# Nanobody replacements against a Streptomyces winged helix-turn-helix regulator

The target is a winged helix-turn-helix transcriptional regulator from Streptomyces, and the sequence used here may be just one domain of it.

Target sequence: MIRMDVAQPPWRRIAAALEQRIADGTYASGSRLPGTVPLSVEFGVAPSTVAKAVQDLKRRGLVTASPGWGTFVV

The site takes in a helical stretch from Arg12 to Asp24, the end of another helix at Arg59 and Arg60, and nearby loop and strand residues, including Gly61, Leu62, Thr64 and Val74. The binder is a nanobody (VHH) of 115 residues.

Starting design: QVQLVESGGGLVQAGGSLRLSCAASGFTSPPKYSAWYRQAPGKEREWVAAINRNQDNKKYADSVKGRFTISRDNAKNTVYLQMNSLKPEDTAVYYCYVLDYRLYWGQGTQVTVSA

Computed backbone of the complex, before any changes:
Amino acid sequence: MIRMDVAQPPWRRIAAALEQRIADGTYASGSRLPGTVPLSVEFGVAPSTVAKAVQDLKRRGLVTASPGWGTFVV
Amino acid sequence: QVQLVESGGGLVQAGGSLRLSCAASGFTSPPKYSAWYRQAPGKEREWVAAINRNQDNKKYADSVKGRFTISRDNAKNTVYLQMNSLKPEDTAVYYCYVLDYRLYWGQGTQVTVSA
Repeated sequence: MIRMDVAQPPWRRIAAALEQRIADGTYASGSRLPGTVPLSVEFGVAPSTVAKAVQDLKRRGLVTASPGWGTFVV
Repeated sequence: QVQLVESGGGLVQAGGSLRLSCAASGFTSPPKYSAWYRQAPGKEREWVAAINRNQDNKKYADSVKGRFTISRDNAKNTVYLQMNSLKPEDTAVYYCYVLDYRLYWGQGTQVTVSA
């Protein structure tokens, strides 16, 4: 009997990685996340894929947008 | 040392209500971020609701808005999920989740909503 999870879209793996960094303090509360371009280089994906991961974090209340200033850890 | 213990699950008819509790122990202060997730048989675990330490930021999945309310009692270090107007599609194992230095999960509590 094999339990196989469905392959996750890349944005979910990126969201999970960023969430872990928020939890362990790599990204402190109140600090600004790296931009989508630097993160896209790190993860080897298109910037739109990073943007989708960040949008999921916003939806779940883990980060918040500050117009003109970036995305901040809550 | 850290433990999250869910309670309040059970069997209820559609239209009914249940209140889930998640008692957190081993934390020196109320957790920064607490949430409920759920997993129905054969489906991926999905995020349901979240609340921050100060209770001034509550978030809900679209599928539960208006029916579920998350709250917390920081003196008891307990997070609640009040589930009203329950539907069969709410049937799942509900997991407590805490983000505070590490990611913590409870063992889950079964909620079953019969038609």

Numbering is sequential along each chain and follows no antibody scheme. All structures and effects on binding described here come from prediction, not from laboratory measurement.

At the start, the binder's CDR3 lies along the target helix from Glu19 to Asp24. Binder residues Tyr33, Tyr37, Trp47 and Lys59 meet the target between Arg59 and Leu62, and framework Glu44 forms a salt bridge with target Arg12. A script chooses each replacement and applies it to the working design, the best one so far.

## Design 1: p.Arg102Gly/p.Leu103Ile

This pair of CDR3 replacements is predicted to improve binding. Binder Arg102 only grazes target Ala23, whereas Gly102 forms a backbone-to-backbone hydrogen bond with it. Ile103 keeps the contact that leucine makes with Ala23 and also reaches target Glu19. Glycine's flexibility may let the loop settle closer to the helix, although this design cannot separate the two replacements. Both enter the working design.

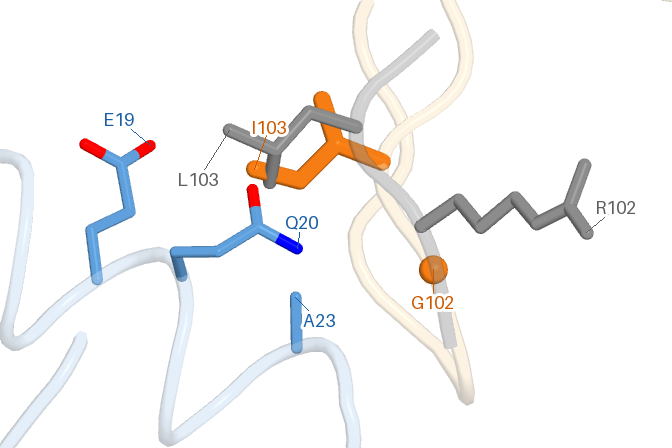
Binder p.Arg102Gly/p.Leu103Ile beside target Glu19, Gln20 and Ala23, with old side chains in gray, new ones in orange and target residues in blue. The close-ups each come from a single predicted structure, whose polar contacts are dashed; the text goes by what most predictions agree on, which may be fewer bonds.

## Design 2: p.Leu99Trp

Tryptophan at CDR3 position 99 is strongly disfavored by the calculation. Binder Leu99 rests against target Ile22 and Ala23, a nonpolar patch on the helix. With tryptophan there is no reliable placement of the binder, perhaps because the rigid indole is too large for that space. Leu99 stays.

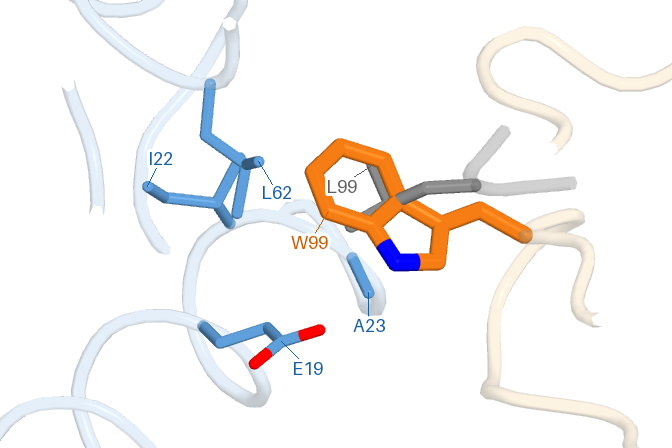
Binder p.Leu99Trp with target Glu19, Ile22, Ala23 and Leu62.

## Design 3: p.Ala50Lys/p.Ile103Leu

Together these replacements are predicted to impair binding severely. In the working design, CDR2 Ala50 sits at the edge of target Arg60, and Ile103 contacts target Glu19 and Ala23. The variant has no dependable binding geometry. Leu103 is accommodated in the starting design, so suspicion falls on a long, positive lysine next to an arginine, though that is not tested alone. Neither replacement is kept.

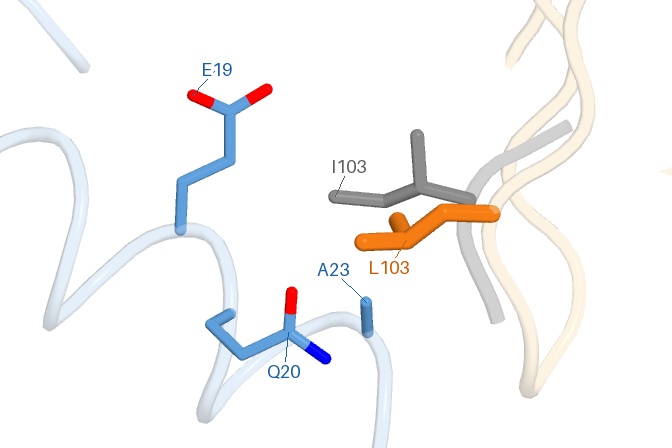
Binder p.Ile103Leu, laid onto the earlier design's pose, with target Glu19, Gln20 and Ala23.

## Design 4: p.Leu99Phe

The calculation heavily disfavors phenylalanine at binder position 99. Leucine's fit against target Ile22 and Ala23 gives way to an uncertain complex. Phenylalanine is hydrophobic and smaller than tryptophan, which suggests that nonpolar character is not enough and that a flat ring suits this spot poorly. Leucine is retained.

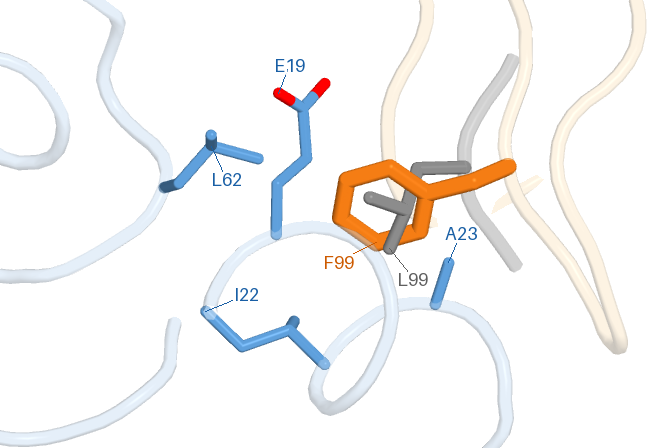
Binder p.Leu99Phe with target Glu19, Ile22, Ala23 and Leu62.

## Design 5: p.Tyr33Gly

Replacing CDR1 Tyr33 with glycine is predicted to impair binding greatly. The tyrosine hydrogen-bonds to the backbone of target Arg60 and lies across Arg60, Gly61 and Leu62. Glycine has no side chain for either role, and the binder can no longer be placed with confidence. The tyrosine probably anchors this part of the interface, and it remains.

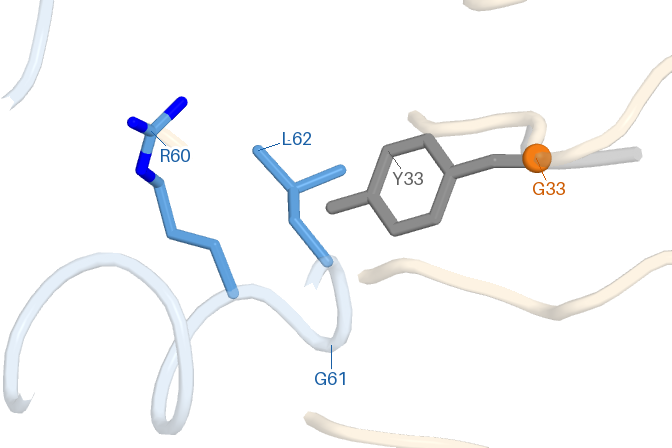
Binder p.Tyr33Gly with target Arg60, Gly61 and Leu62.

## Design 6: p.Ala50Ile/p.Leu99Tyr

This combination is strongly disfavored by the calculation. Binder Ala50 lightly contacts target Arg60 and Leu99 covers target Ile22 and Ala23, but the variant yields no trustworthy arrangement to compare. Isoleucine might crowd Arg60, while tyrosine puts another ring at position 99. Either could be responsible, and both are dropped.

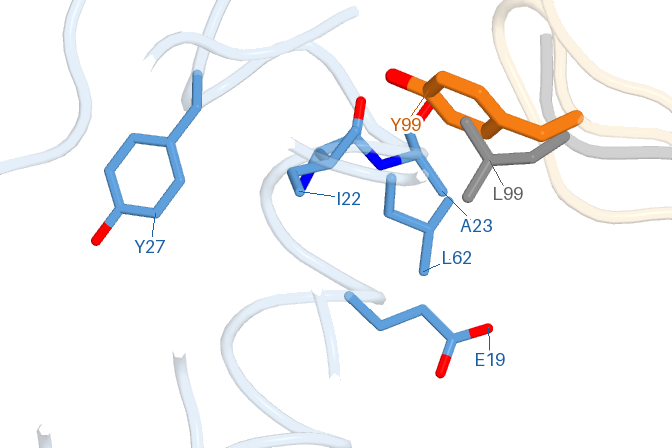
Binder p.Leu99Tyr, laid onto the earlier design's pose, with target Glu19, Ile22, Ala23, Tyr27 and Leu62.

## Design 7: p.Leu99Tyr

On its own, tyrosine at binder position 99 is predicted to impair binding sharply. The docking becomes uncertain once it replaces the leucine against target Ile22 and Ala23. This replacement is enough to explain design 6, leaving the effect of Ile50 unknown. All three aromatics apparently fit worse than the branched leucine, which stays.

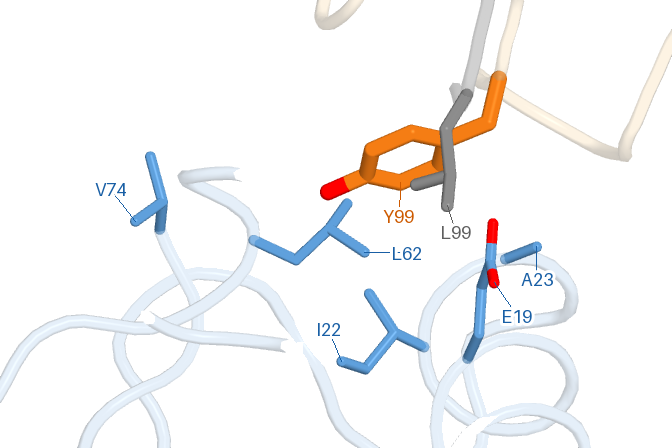
Binder p.Leu99Tyr with target Glu19, Ile22, Ala23, Leu62 and Val74.

## Design 8: p.Leu99Phe/p.Ile103Leu

The calculation disfavors this pair by a wide margin. Binder Leu99 and Ile103 share target Ala23, flanked by Ile22 and Glu19 respectively, and changing both leaves the complex unresolved. Phe99 alone has a similar effect, so the result shows only that Leu103 does not rescue it. The working design is unchanged.

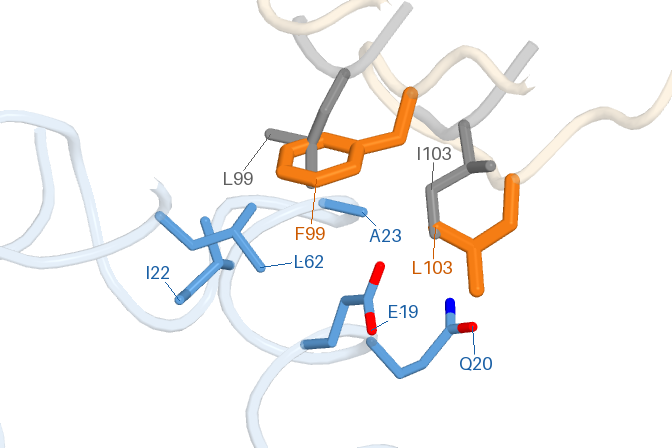
Binder p.Leu99Phe/p.Ile103Leu with target Glu19, Gln20, Ile22, Ala23 and Leu62.

## Design 9: p.Asn57Glu

Glutamate at CDR2 position 57 is favored by the calculation. Binder Asn57 has no consistent contact with the target, while the longer Glu57 just reaches target Thr64. So light a contact does not fully explain the gain. A negative charge may suit a site bordered by target Lys58, Arg59 and Arg60, but Glu57 shows no salt bridge. It joins the working design.

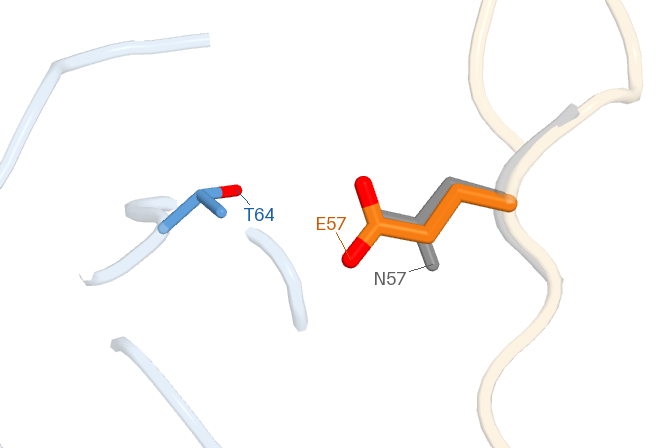
Binder p.Asn57Glu with target Thr64.

## Design 10: p.Tyr97Gly/p.Leu99Phe

These two CDR3 replacements are predicted to impair binding drastically. They remove the side chain of binder Tyr97, which hydrogen-bonds to target Glu19, and the leucine that meets target Ile22 and Ala23. No convincing complex emerges. Because Phe99 is already damaging alone, the cost of Gly97 cannot be read here. Both are discarded.

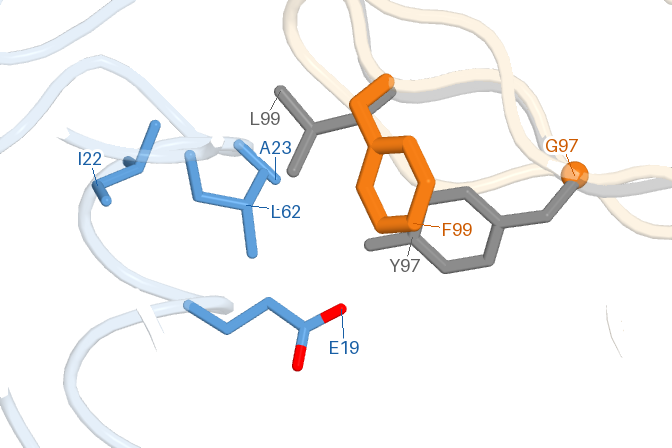
Binder p.Tyr97Gly/p.Leu99Phe, laid onto the earlier design's pose, with target Glu19, Ile22, Ala23 and Leu62.

## Design 11: p.Lys32Arg

Arginine at CDR1 position 32 is predicted to improve binding. Binder Lys32 leans on target Val74 and hydrogen-bonds to its backbone. Arg32 keeps a hydrogen bond there, adds one to the backbone of target Ile22, and rests against target Ser29 instead of Val74. Its broad guanidinium group can donate in several directions, which probably lets it bridge these separate parts of the target chain. Arg32 is carried forward.

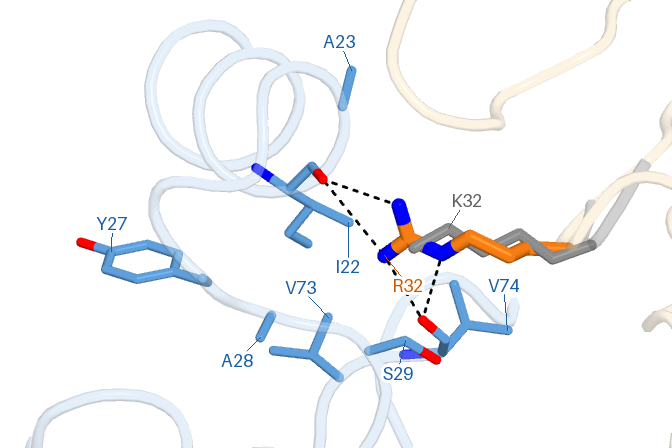
Binder p.Lys32Arg with target Ile22, Ala23, Tyr27, Ala28, Ser29, Val73 and Val74.

## Design 12: p.Gly102Asn

The calculation disfavors asparagine at binder position 102. The backbone hydrogen bond from Gly102 to target Ala23 disappears, and Asn102 only brushes target Gln20 and Ala23. A side chain here may keep the loop from approaching closely enough. The result supports a contribution from glycine in design 1, and Gly102 stays.

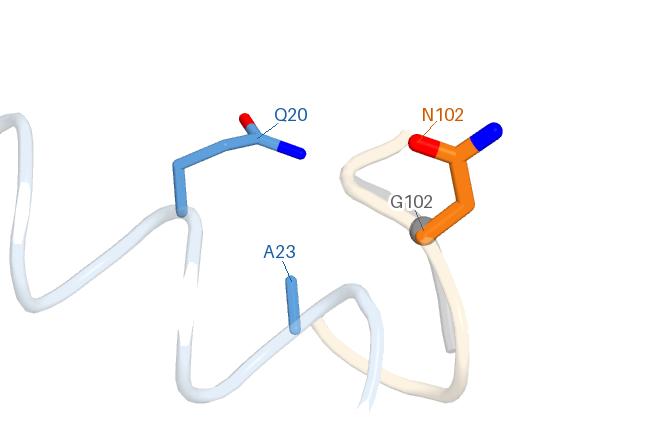
Binder p.Gly102Asn with target Gln20 and Ala23.

## Design 13: p.Tyr97Ile

Isoleucine at binder position 97 is predicted to impair binding markedly. Tyr97 hydrogen-bonds to target Glu19, something an isoleucine side chain cannot do, and the variant's position on the target is unreliable. The hydroxyl and the reach of the ring probably matter, although their roles are not separated. Tyr97 is kept.

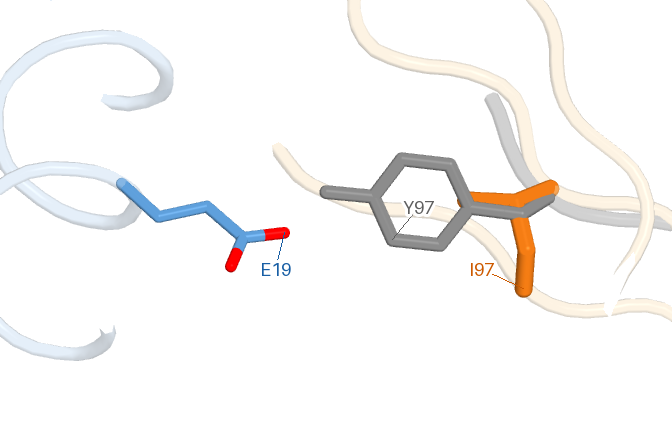
Binder p.Tyr97Ile, laid onto the earlier design's pose, with target Glu19.

## Design 14: p.Tyr33Ile/p.Tyr101Lys

Replacing both tyrosines is disfavored by the calculation. Binder Tyr33 by now touches target Val74 as well as Arg60, Gly61 and Leu62. Ile33 retains only the Val74 contact and loses the hydrogen bond to the Arg60 backbone. In CDR3, Tyr101 makes a backbone hydrogen bond with target Ala23 and lies against Gly25, whereas Lys101 merely skims Ala23.

Binder Leu99 gains a contact with target Leu62, evidently too little to compensate. The loss cannot be assigned to either replacement alone, and both tyrosines remain.

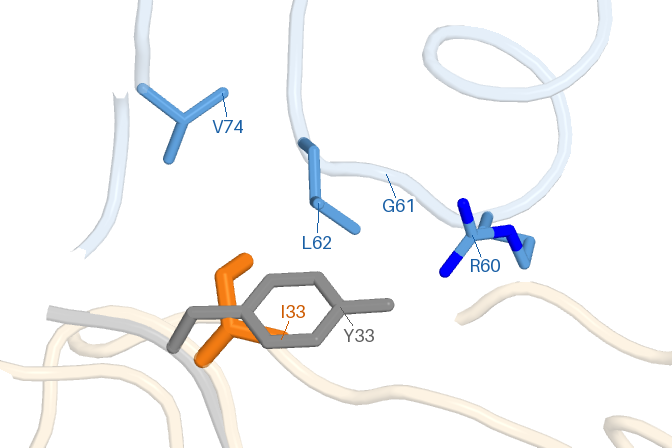
Binder p.Tyr33Ile with target Arg60, Gly61, Leu62 and Val74.

## Design 15: p.Gly102Leu

Leucine at binder position 102 is predicted to impair binding. Glycine's backbone hydrogen bond with target Ala23 is again reduced to a glancing contact. Since nonpolar leucine behaves like polar asparagine, the likely problem is having a side chain here at all. The working design keeps glycine.

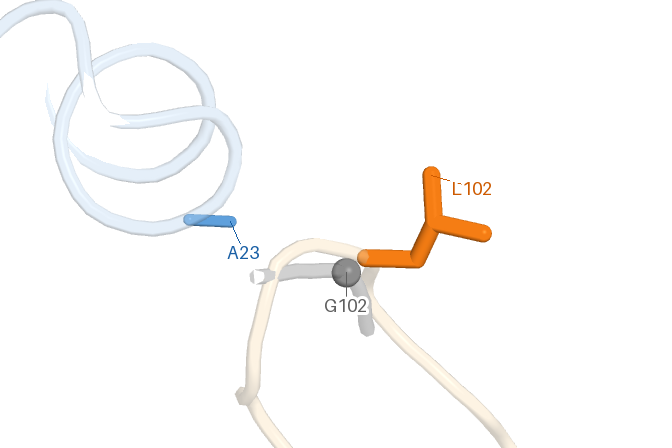
Binder p.Gly102Leu with target Ala23.

## Design 16: p.Glu57Asp/p.Gly102Arg

The calculation disfavors this pair. Binder Asp57 keeps the charge of glutamate and its faint contact with target Thr64. Arg102, the starting residue, loses the backbone hydrogen bond with target Ala23, as asparagine and leucine do. That makes position 102 the likelier cause, although a cost from the shorter acid is not excluded. Neither replacement is adopted.

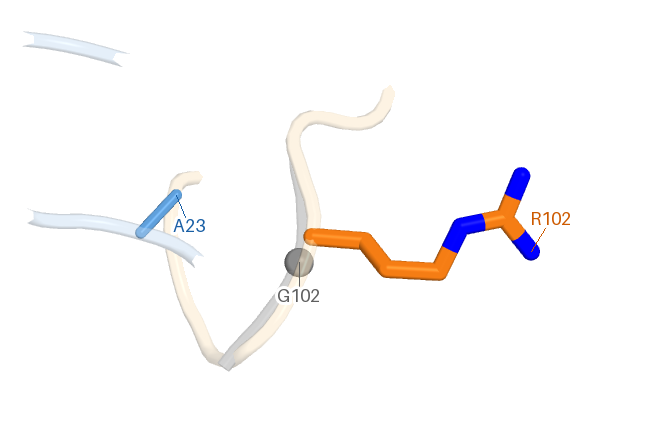
Binder p.Gly102Arg with target Ala23.

## The resulting nanobody

The best design overall is design 11, which carries p.Lys32Arg/p.Asn57Glu/p.Arg102Gly/p.Leu103Ile. It is predicted to bind far better than the starting design, and its interface is modelled with confidence.

Final sequence: QVQLVESGGGLVQAGGSLRLSCAASGFTSPPRYSAWYRQAPGKEREWVAAINRNQDEKKYADSVKGRFTISRDNAKNTVYLQMNSLKPEDTAVYYCYVLDYGIYWGQGTQVTVSA

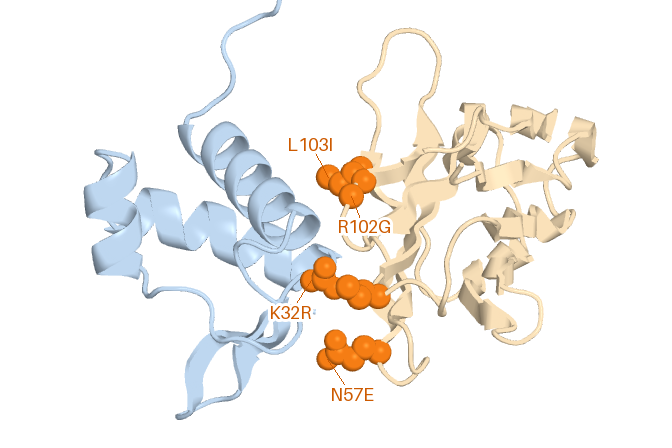
The whole final complex, with the target in pale blue, the binder in pale orange and the side chains that differ from the start as orange spheres.

## What this target wants from a binder

Along the target helix, the predictions favor a close-fitting CDR3: a tyrosine at binder position 97 to hydrogen-bond with Glu19, a leucine at 99 against Ile22 and Ala23, and a glycine at 102 for backbone bonding with Ala23. Binder Tyr101 and Ile103 also meet Ala23, though neither is tested alone.

In CDR1, they favor an arginine at 32 that links the target backbone at Ile22 and Val74, and a tyrosine at 33 that covers target Arg60 to Leu62. Glutamate is preferred to asparagine at CDR2 position 57, for less clear reasons. Binder Tyr37, Glu44, Trp47 and Lys59 keep their contacts with target Arg12 and Arg59 to Gly61, but are never varied.

The predictions argue most strongly against aromatic rings at 99, glycine at 33 and isoleucine at 97, and more moderately against side chains at 102. Larger residues at 50 appear only in strongly disfavored pairs, so alanine is the cautious choice there.